Designing a minibinder for Campylobacter SsrA-binding protein

A phenylalanine juts from a helix near the start of SsrA-binding protein from Campylobacter jejuni subsp. doylei, offering its ring to any binder that can pack around it. Nearby lie a leucine, some positive charges and a stretch of strand. This patch is the target for a 94-residue minibinder.

Target sequence: MKIIARNKKALFDYSIIERFEAGIVLKGSEVVALRAGRANLKDSFVRIIKSEIFLLNSHISLLHTTHSFYKHEERGARKLLMHRKQIDKLLGKVSIEGYTIVALDLYFNTKNKVKATLALAKGKNLHDKRETLKKKQADLEARAAMKNYK

Starting binder: DLFDKLMDLFADKHADLYDKYKDAGKDILLEVFDEIVFILKEYKSGKIKNKKELKKAIKKFMRKLKKIDFKNNKEMYEDYMEFLRRMIEIIEKN

Modelled complex:
Amino acid sequence: MKIIARNKKALFDYSIIERFEAGIVLKGSEVVALRAGRANLKDSFVRIIKSEIFLLNSHISLLHTTHSFYKHEERGARKLLMHRKQIDKLLGKVSIEGYTIVALDLYFNTKNKVKATLALAKGKNLHDKRETLKKKQADLEARAAMKNYK
Amino acid sequence: DLFDKLMDLFADKHADLYDKYKDAGKDILLEVFDEIVFILKEYKSGKIKNKKELKKAIKKFMRKLKKIDFKNNKEMYEDYMEFLRRMIEIIEKN
Repeated sequence: MKIIARNKKALFDYSIIERFEAGIVLKGSEVVALRAGRANLKDSFVRIIKSEIFLLNSHISLLHTTHSFYKHEERGARKLLMHRKQIDKLLGKVSIEGYTIVALDLYFNTKNKVKATLALAKGKNLHDKRETLKKKQADLEARAAMKNYK
Repeated sequence: DLFDKLMDLFADKHADLYDKYKDAGKDILLEVFDEIVFILKEYKSGKIKNKKELKKAIKKFMRKLKKIDFKNNKEMYEDYMEFLRRMIEIIEKN
């Protein structure tokens, strides 16, 4: 097991209620970048959209060796893989005020597959106006990112 | 720097101890990790002014843990105490 990126800010900002593993759908250029450790989870977030779960606003760098034909969007939406029953349970839980889903890390498992550690989390600064504005901006960014997904 | 090293340890320990104790003591796990973040927030904000006071706050929490009933789960208690001792070691070395 090899950690690719950690979201230390999320561990500081949120109370972590539950951790769970998800797979992640990646392009070949993204996998190559992740093997080079070129990812950043700061300010990323997770949303459930039409019964699918997505990692949004995570950064996976374009390497200088990436062929232009295989380029990926560095902050593009990335589909996460988990059982439908787990997604449905999470949808119910995030409907509770103050609860959200965050990505804590990306890693290579023992079978050399990229996985994400997700968490059900509760914000510690719920009454902070800046956090409210950040959530509204994140929701707008999620809508924009999903228009380009496919 | 010191804060980054403490958060690296925190991330490692949260993963390990969650996997080990999520079924046996999830509420204790949540309480311990929330308290550690609270202490770290007070240090970053300047309410805990320096490394000496940060170490003192951690040692105070260690004494508080001795009073918590772990319901005969001595391994859980020892794992949390080792985590806090390692935090103190990092503070002392940096």

Every structure and every effect on binding here comes from a prediction model's assessment of the interface, with nothing measured.

The ring belongs to the target's Phe12, and the binder's first two helices both reach it. Each variant mutates the reference, meaning the best binder so far.

1. Phe3Leu changes a helix 1 residue that rests on target Phe12. In helix 2, Leu30Glu replaces a contact with target Ile17, and Asp34Glu lengthens a side chain hydrogen-bonded to target Ser15. Predicted affinity falls sharply, and the model cannot place the binder reliably. A charge against the greasy isoleucine is one plausible cause, though the mutations cannot be separated.

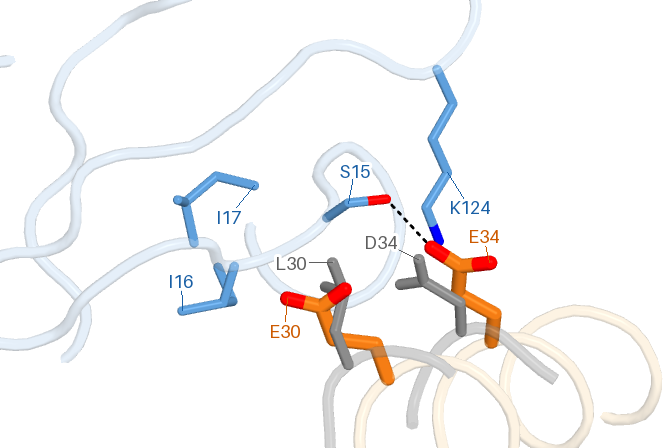
Leu30Glu and Asp34Glu near target Ser15 and Ile17, with old side chains gray, new ones orange and target residues blue. The close-ups each come from a single predicted structure, whose polar contacts are dashed; some don't hold up in repeat predictions, and the text doesn't count them.

2. Tyr18Arg replaces a helix 1 ring that lies against target Glu18 and Arg19 and hydrogen-bonds to the latter's backbone. Leu40Met and Lys41Leu alter helix 2 residues that respectively graze and press on target Phe12. This variant is far less likely to bind, by the model. No clear binding mode emerges, perhaps because the new arginine faces another positive charge in target Arg19.

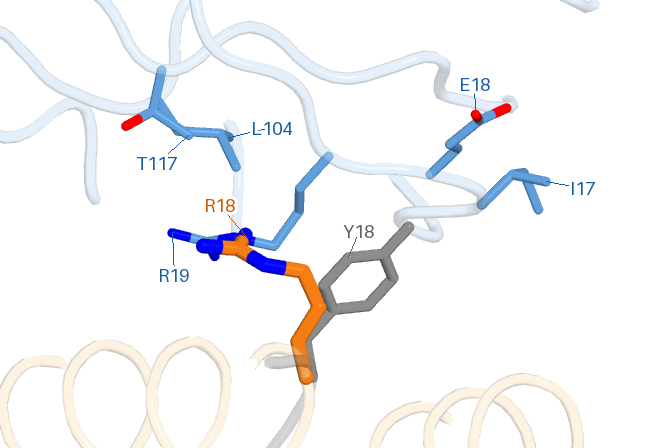
Tyr18Arg, overlaid on the reference pose, near target Ile17, Glu18 and Arg19.

3. Phe10Met, His14Tyr and Ala15Asp all fall in helix 1. Phe10 contacts target Leu11, His14 sits against target Ile16 and Arg19 with a hydrogen bond to the arginine, and Ala15 just brushes that arginine. Computed binding goes down steeply, leaving the binder's position uncertain. Tyrosine may be too long to reproduce the histidine's fit.

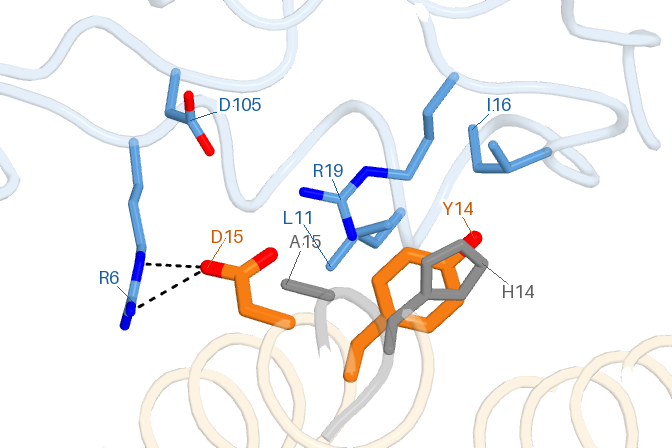
His14Tyr and Ala15Asp near target Arg6, Leu11, Ile16 and Arg19.

4. Asp4Ala removes helix 1's salt bridge to target Lys8, while Val37Ala and Lys44Glu change helix 2 residues lying on target Phe12. The modelled interaction gets weaker. Ala4 hardly reaches the lysine, Ala37 only skims target Phe12 and Lys124, and Glu44 still leans on the ring. The lost charge pair and thinner packing could both contribute.

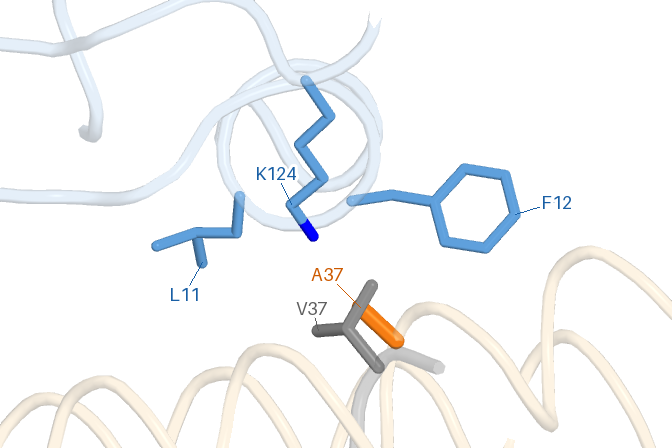
Val37Ala beside target Leu11, Phe12 and Lys124.

5. Phe3Tyr adds a hydroxyl to the ring touching target Phe12, Asp12Asn neutralizes the salt-bridge partner of target Arg6, and Ala15Ser alters a marginal contact with target Arg19. The combination is computed to be strongly unfavorable. There is no dependable complex to inspect, but losing the attraction to Arg6 is a reasonable suspect.

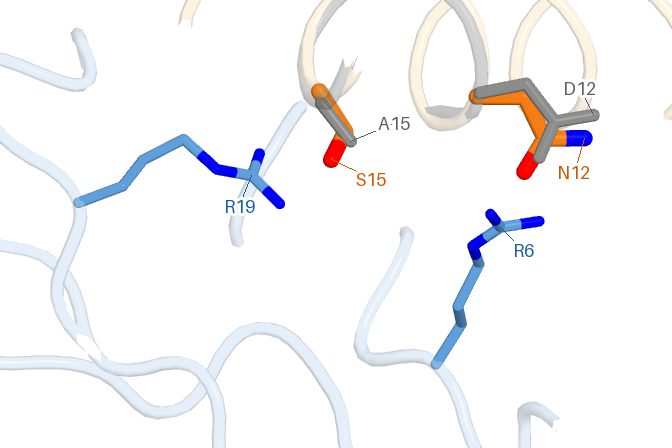
Ala15Ser and Asp12Asn, overlaid on the reference pose, with target Arg6 and Arg19.

6. Asp4Trp and Phe10Trp put large rings at positions that meet target Lys8 and Leu11, and Leu40Asn makes a faint contact with target Phe12 polar. Predicted affinity falls a long way, and the model settles on no convincing arrangement. The tryptophans may be too bulky for helix 1 to lie close, and neither can form a salt bridge.

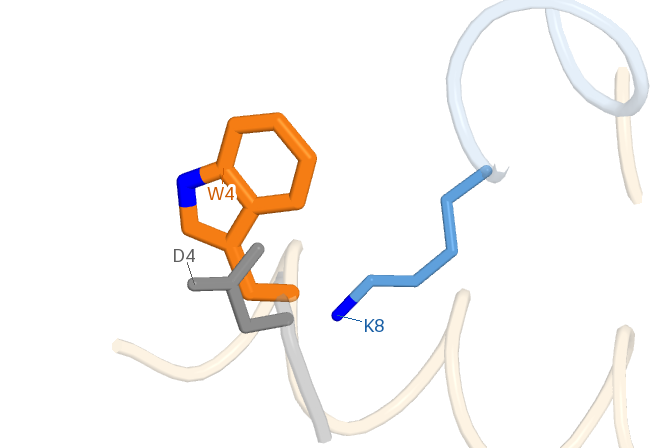
Asp4Trp, overlaid on the reference pose, beside target Lys8.

7. Met7Tyr, Val37Phe and Leu40Val surround target Phe12. Met7 in helix 1 touches both that ring and target Lys8, Val37 lies against the ring, and Leu40 grazes it. The modelled interaction gets much weaker, with no trustworthy placement. The added aromatics may crowd the space the target's own ring needs.

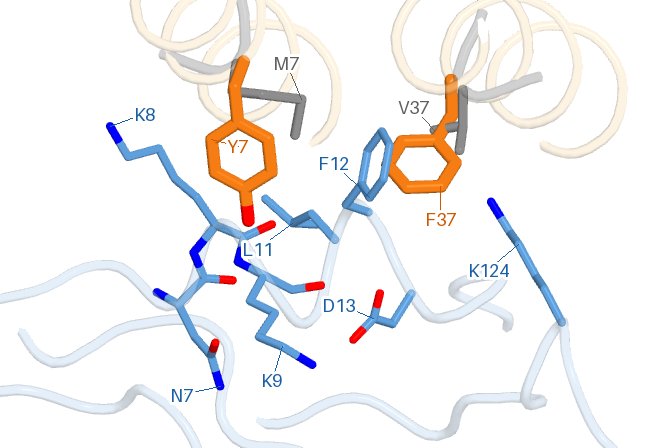
Met7Tyr and Val37Phe, overlaid on the reference pose, around target Lys8, Leu11 and Phe12.

8. Lys41Arg changes a neighbor of target Phe12, while Asn72Gly in a loop and Ile91Val in helix 4 affect residues with no lasting target contact. Computed binding goes up, and this variant becomes the reference. Arg41 keeps the ring contact and also reaches target Lys124, despite their like charges. Its broad, flat tip may pack better than lysine's, although the other mutations could share the credit.

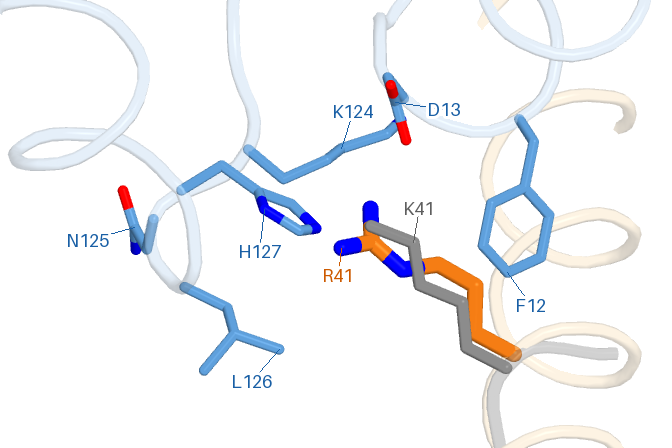
Lys41Arg near target Phe12, Asp13 and Lys124.

9. Phe10Trp enlarges the ring on target Leu11, and Lys44Met takes the charge off a side chain bordering target Phe12. By the model, the result is much less likely to bind, and its docking is unresolved. Tryptophan at position 10 also appears in variant 6, suggesting limited room there, though it is not tested alone in either.

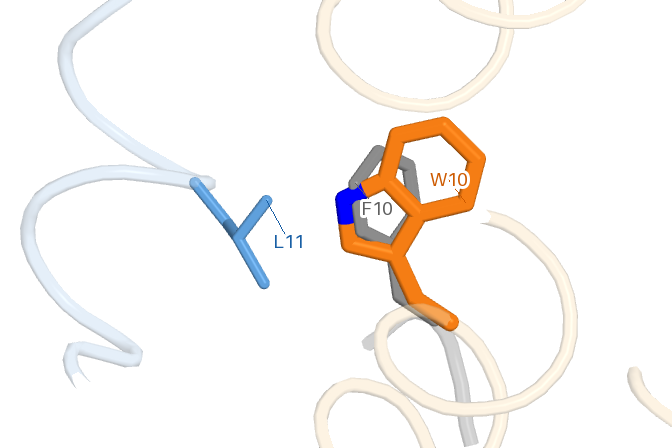
Phe10Trp beside target Leu11.

10. Phe10Asp and Leu30Arg put charges where the binder meets target Leu11 and Ile17, and Lys44Phe makes a contact with target Phe12 aromatic. Predicted affinity falls heavily. The model finds no secure fit, plausibly because charged groups give up water for little return against hydrocarbon side chains.

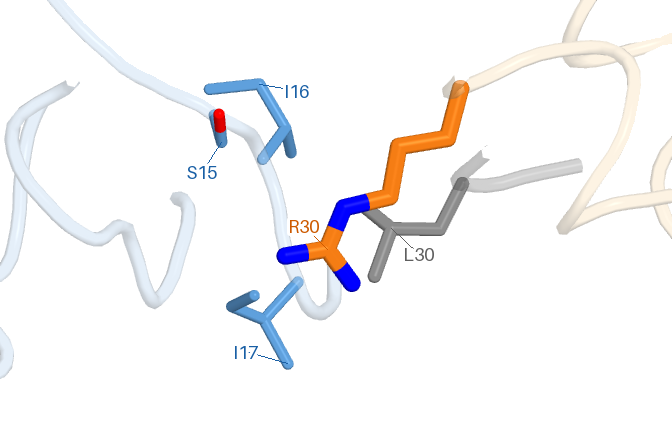
Leu30Arg near target Ser15, Ile16 and Ile17.

11. Met7Lys replaces a side chain now nestled among target Lys8, Leu11 and Phe12. Tyr18Trp changes the ring on target Glu18 and Arg19, and Leu30Asp changes the partner of target Ile17. Together they are computed to be highly unfavorable, with no well-defined complex. Charges again land on hydrophobic contacts and the tyrosine hydroxyl disappears, either of which might be costly.

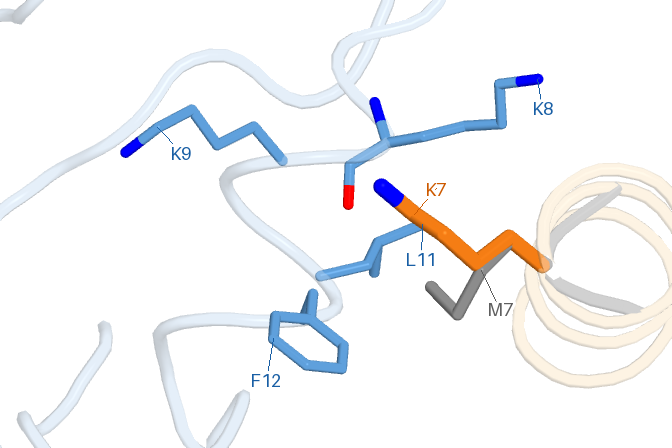
Met7Lys, overlaid on the reference pose, among target Lys8, Leu11 and Phe12.

12. Phe10Tyr adds a hydroxyl to the ring on target Leu11, and Met81Glu changes a helix 4 residue outside the interface. Predicted affinity rises, and both mutations enter the reference. Tyr10 still rests on the leucine, so the contacts do not explain the gain. Tyrosine may be tolerated because it largely preserves phenylalanine's shape.

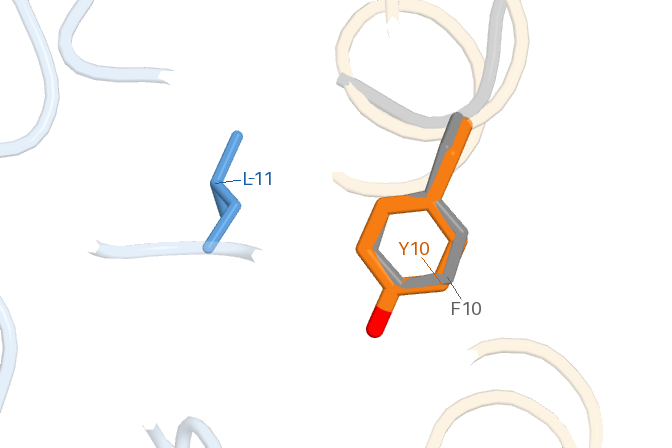
Phe10Tyr beside target Leu11.

13. Phe3Tyr and Val37Ser each bring a hydroxyl to a position touching target Phe12. Computed binding goes down sharply. Tyr3 stays on the ring, but Ser37 leaves it to hydrogen-bond with target Lys124, and the reference's salt bridge from binder Lys26 to target Glu18 is lost. The new bond apparently cannot offset those losses, and Tyr3, shared with variant 5, may carry its own cost.

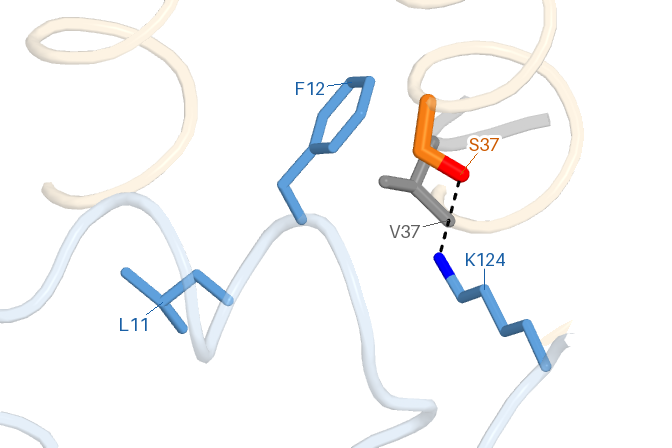
Val37Ser near target Leu11, Phe12 and Lys124.

14. Met7Arg and Tyr10Arg replace the residues covering target Leu11, with Met7 also touching target Phe12. Tyr18Leu removes the ring that hydrogen-bonds to the backbone of target Arg19. The modelled interaction gets far weaker, and the binder's orientation is uncertain. Arginines probably suit this spot poorly, since it is hydrophobic and flanked by the target's positive Arg6 and Lys8.

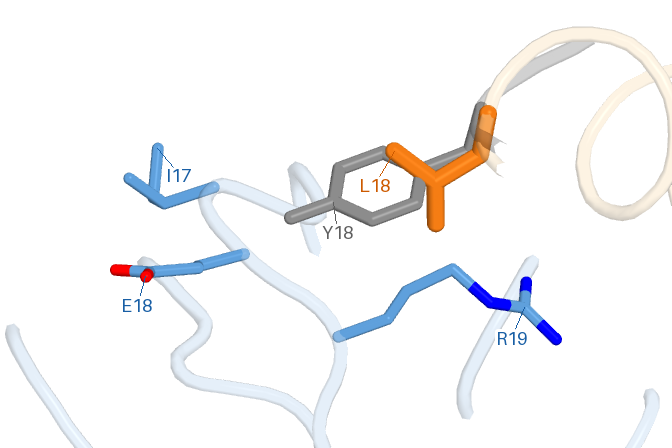
Tyr18Leu, overlaid on the reference pose, near target Ile17, Glu18 and Arg19.

15. Tyr10Arg changes the contact with target Leu11, Tyr18Gln changes the one with target Glu18 and Arg19, and Lys26Glu reverses the helix 2 charge paired with target Glu18. The model rates this variant far less likely to bind and offers no reliable geometry. Lost aromatic packing and repulsion between the glutamates are both possible reasons.

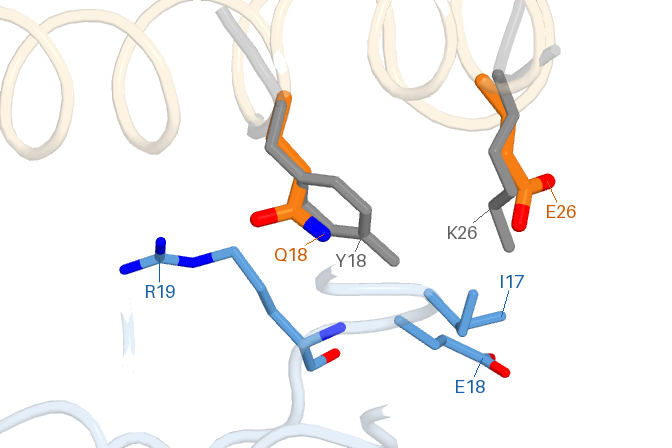
Tyr18Gln and Lys26Glu, overlaid on the reference pose, with target Ile17, Glu18 and Arg19.

16. Met7Lys puts a charge against target Leu11 and Phe12, Ala11Tyr enlarges a small helix 1 residue touching target Arg6, and Asp34His replaces the hydrogen-bond partner of target Ser15. Predicted affinity falls steeply. With no credible complex to examine, a buried lysine and a crowded tyrosine remain guesses at the cause.

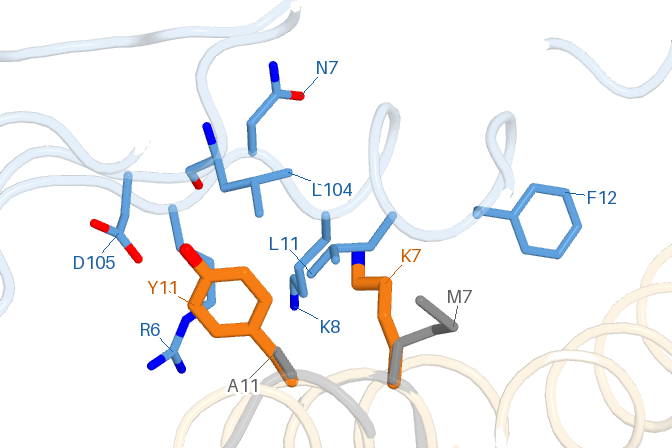
Ala11Tyr and Met7Lys, overlaid on the reference pose, near target Arg6, Lys8, Leu11 and Phe12.

17. Phe33Leu in helix 2, Lys60Arg in helix 3 and Tyr80Phe in helix 4 all change residues without persistent target contacts. The modelled interaction gets stronger, making this the reference. The new side chains also stay off the target. Elsewhere, binder His14 gains contact with target Leu11, while binder Ala11, Lys26 and Val37 lose their respective interactions with target Arg6, Glu18 and Phe12. Internal repacking may shift the helices, but the contacts give no clear explanation.

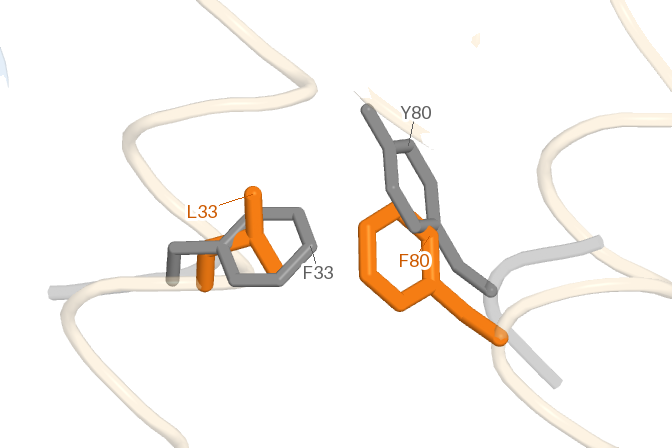
Phe33Leu and Tyr80Phe within the binder, with no target residue close enough to draw.

Variant 17 is the best design overall, with predicted binding far stronger than at the start. It carries Phe10Tyr, Phe33Leu, Lys41Arg, Lys60Arg, Asn72Gly, Tyr80Phe, Met81Glu and Ile91Val.

Final binder: DLFDKLMDLYADKHADLYDKYKDAGKDILLEVLDEIVFILREYKSGKIKNKKELKKAIKRFMRKLKKIDFKGNKEMYEDFEEFLRRMIEIVEKN

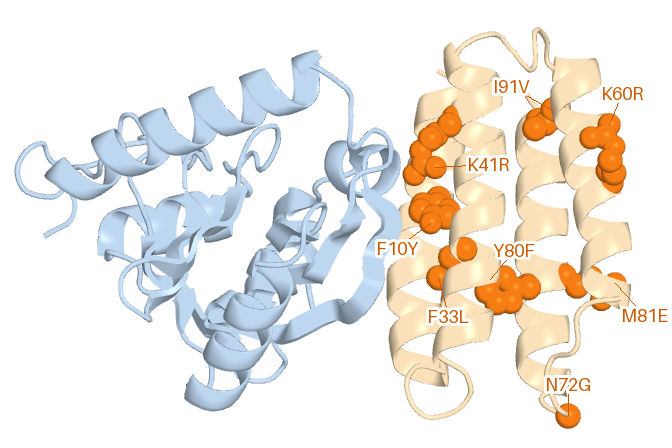
The final complex, with the target pale blue, the binder pale orange and side chains that differ from the start as orange spheres.

What does this target want? Every variant combines mutations, so lessons about single positions are inferences. The predictions favor enclosing target Phe12 with the binder's hydrophobic Phe3 and Met7 and the long side chains of Arg41 and Lys44. Against target Leu11, they favor phenylalanine or tyrosine at position 10. Along the strand, they favor binder His14 and Tyr18 packing and hydrogen-bonding at target Arg19, a nonpolar Leu30 on target Ile17, and Asp34 bonding to target Ser15. The binder's acidic Asp8 and Asp12 complement target Lys8 and Arg6.

The predicted gains come from conservative changes at the interface and from mutations outside it. The things to avoid, by the model, are charges at binder positions 7, 10 and 30, tryptophan at 10, replacement of Phe3 or Tyr18, and swapping Val37 for something smaller, polar or much larger.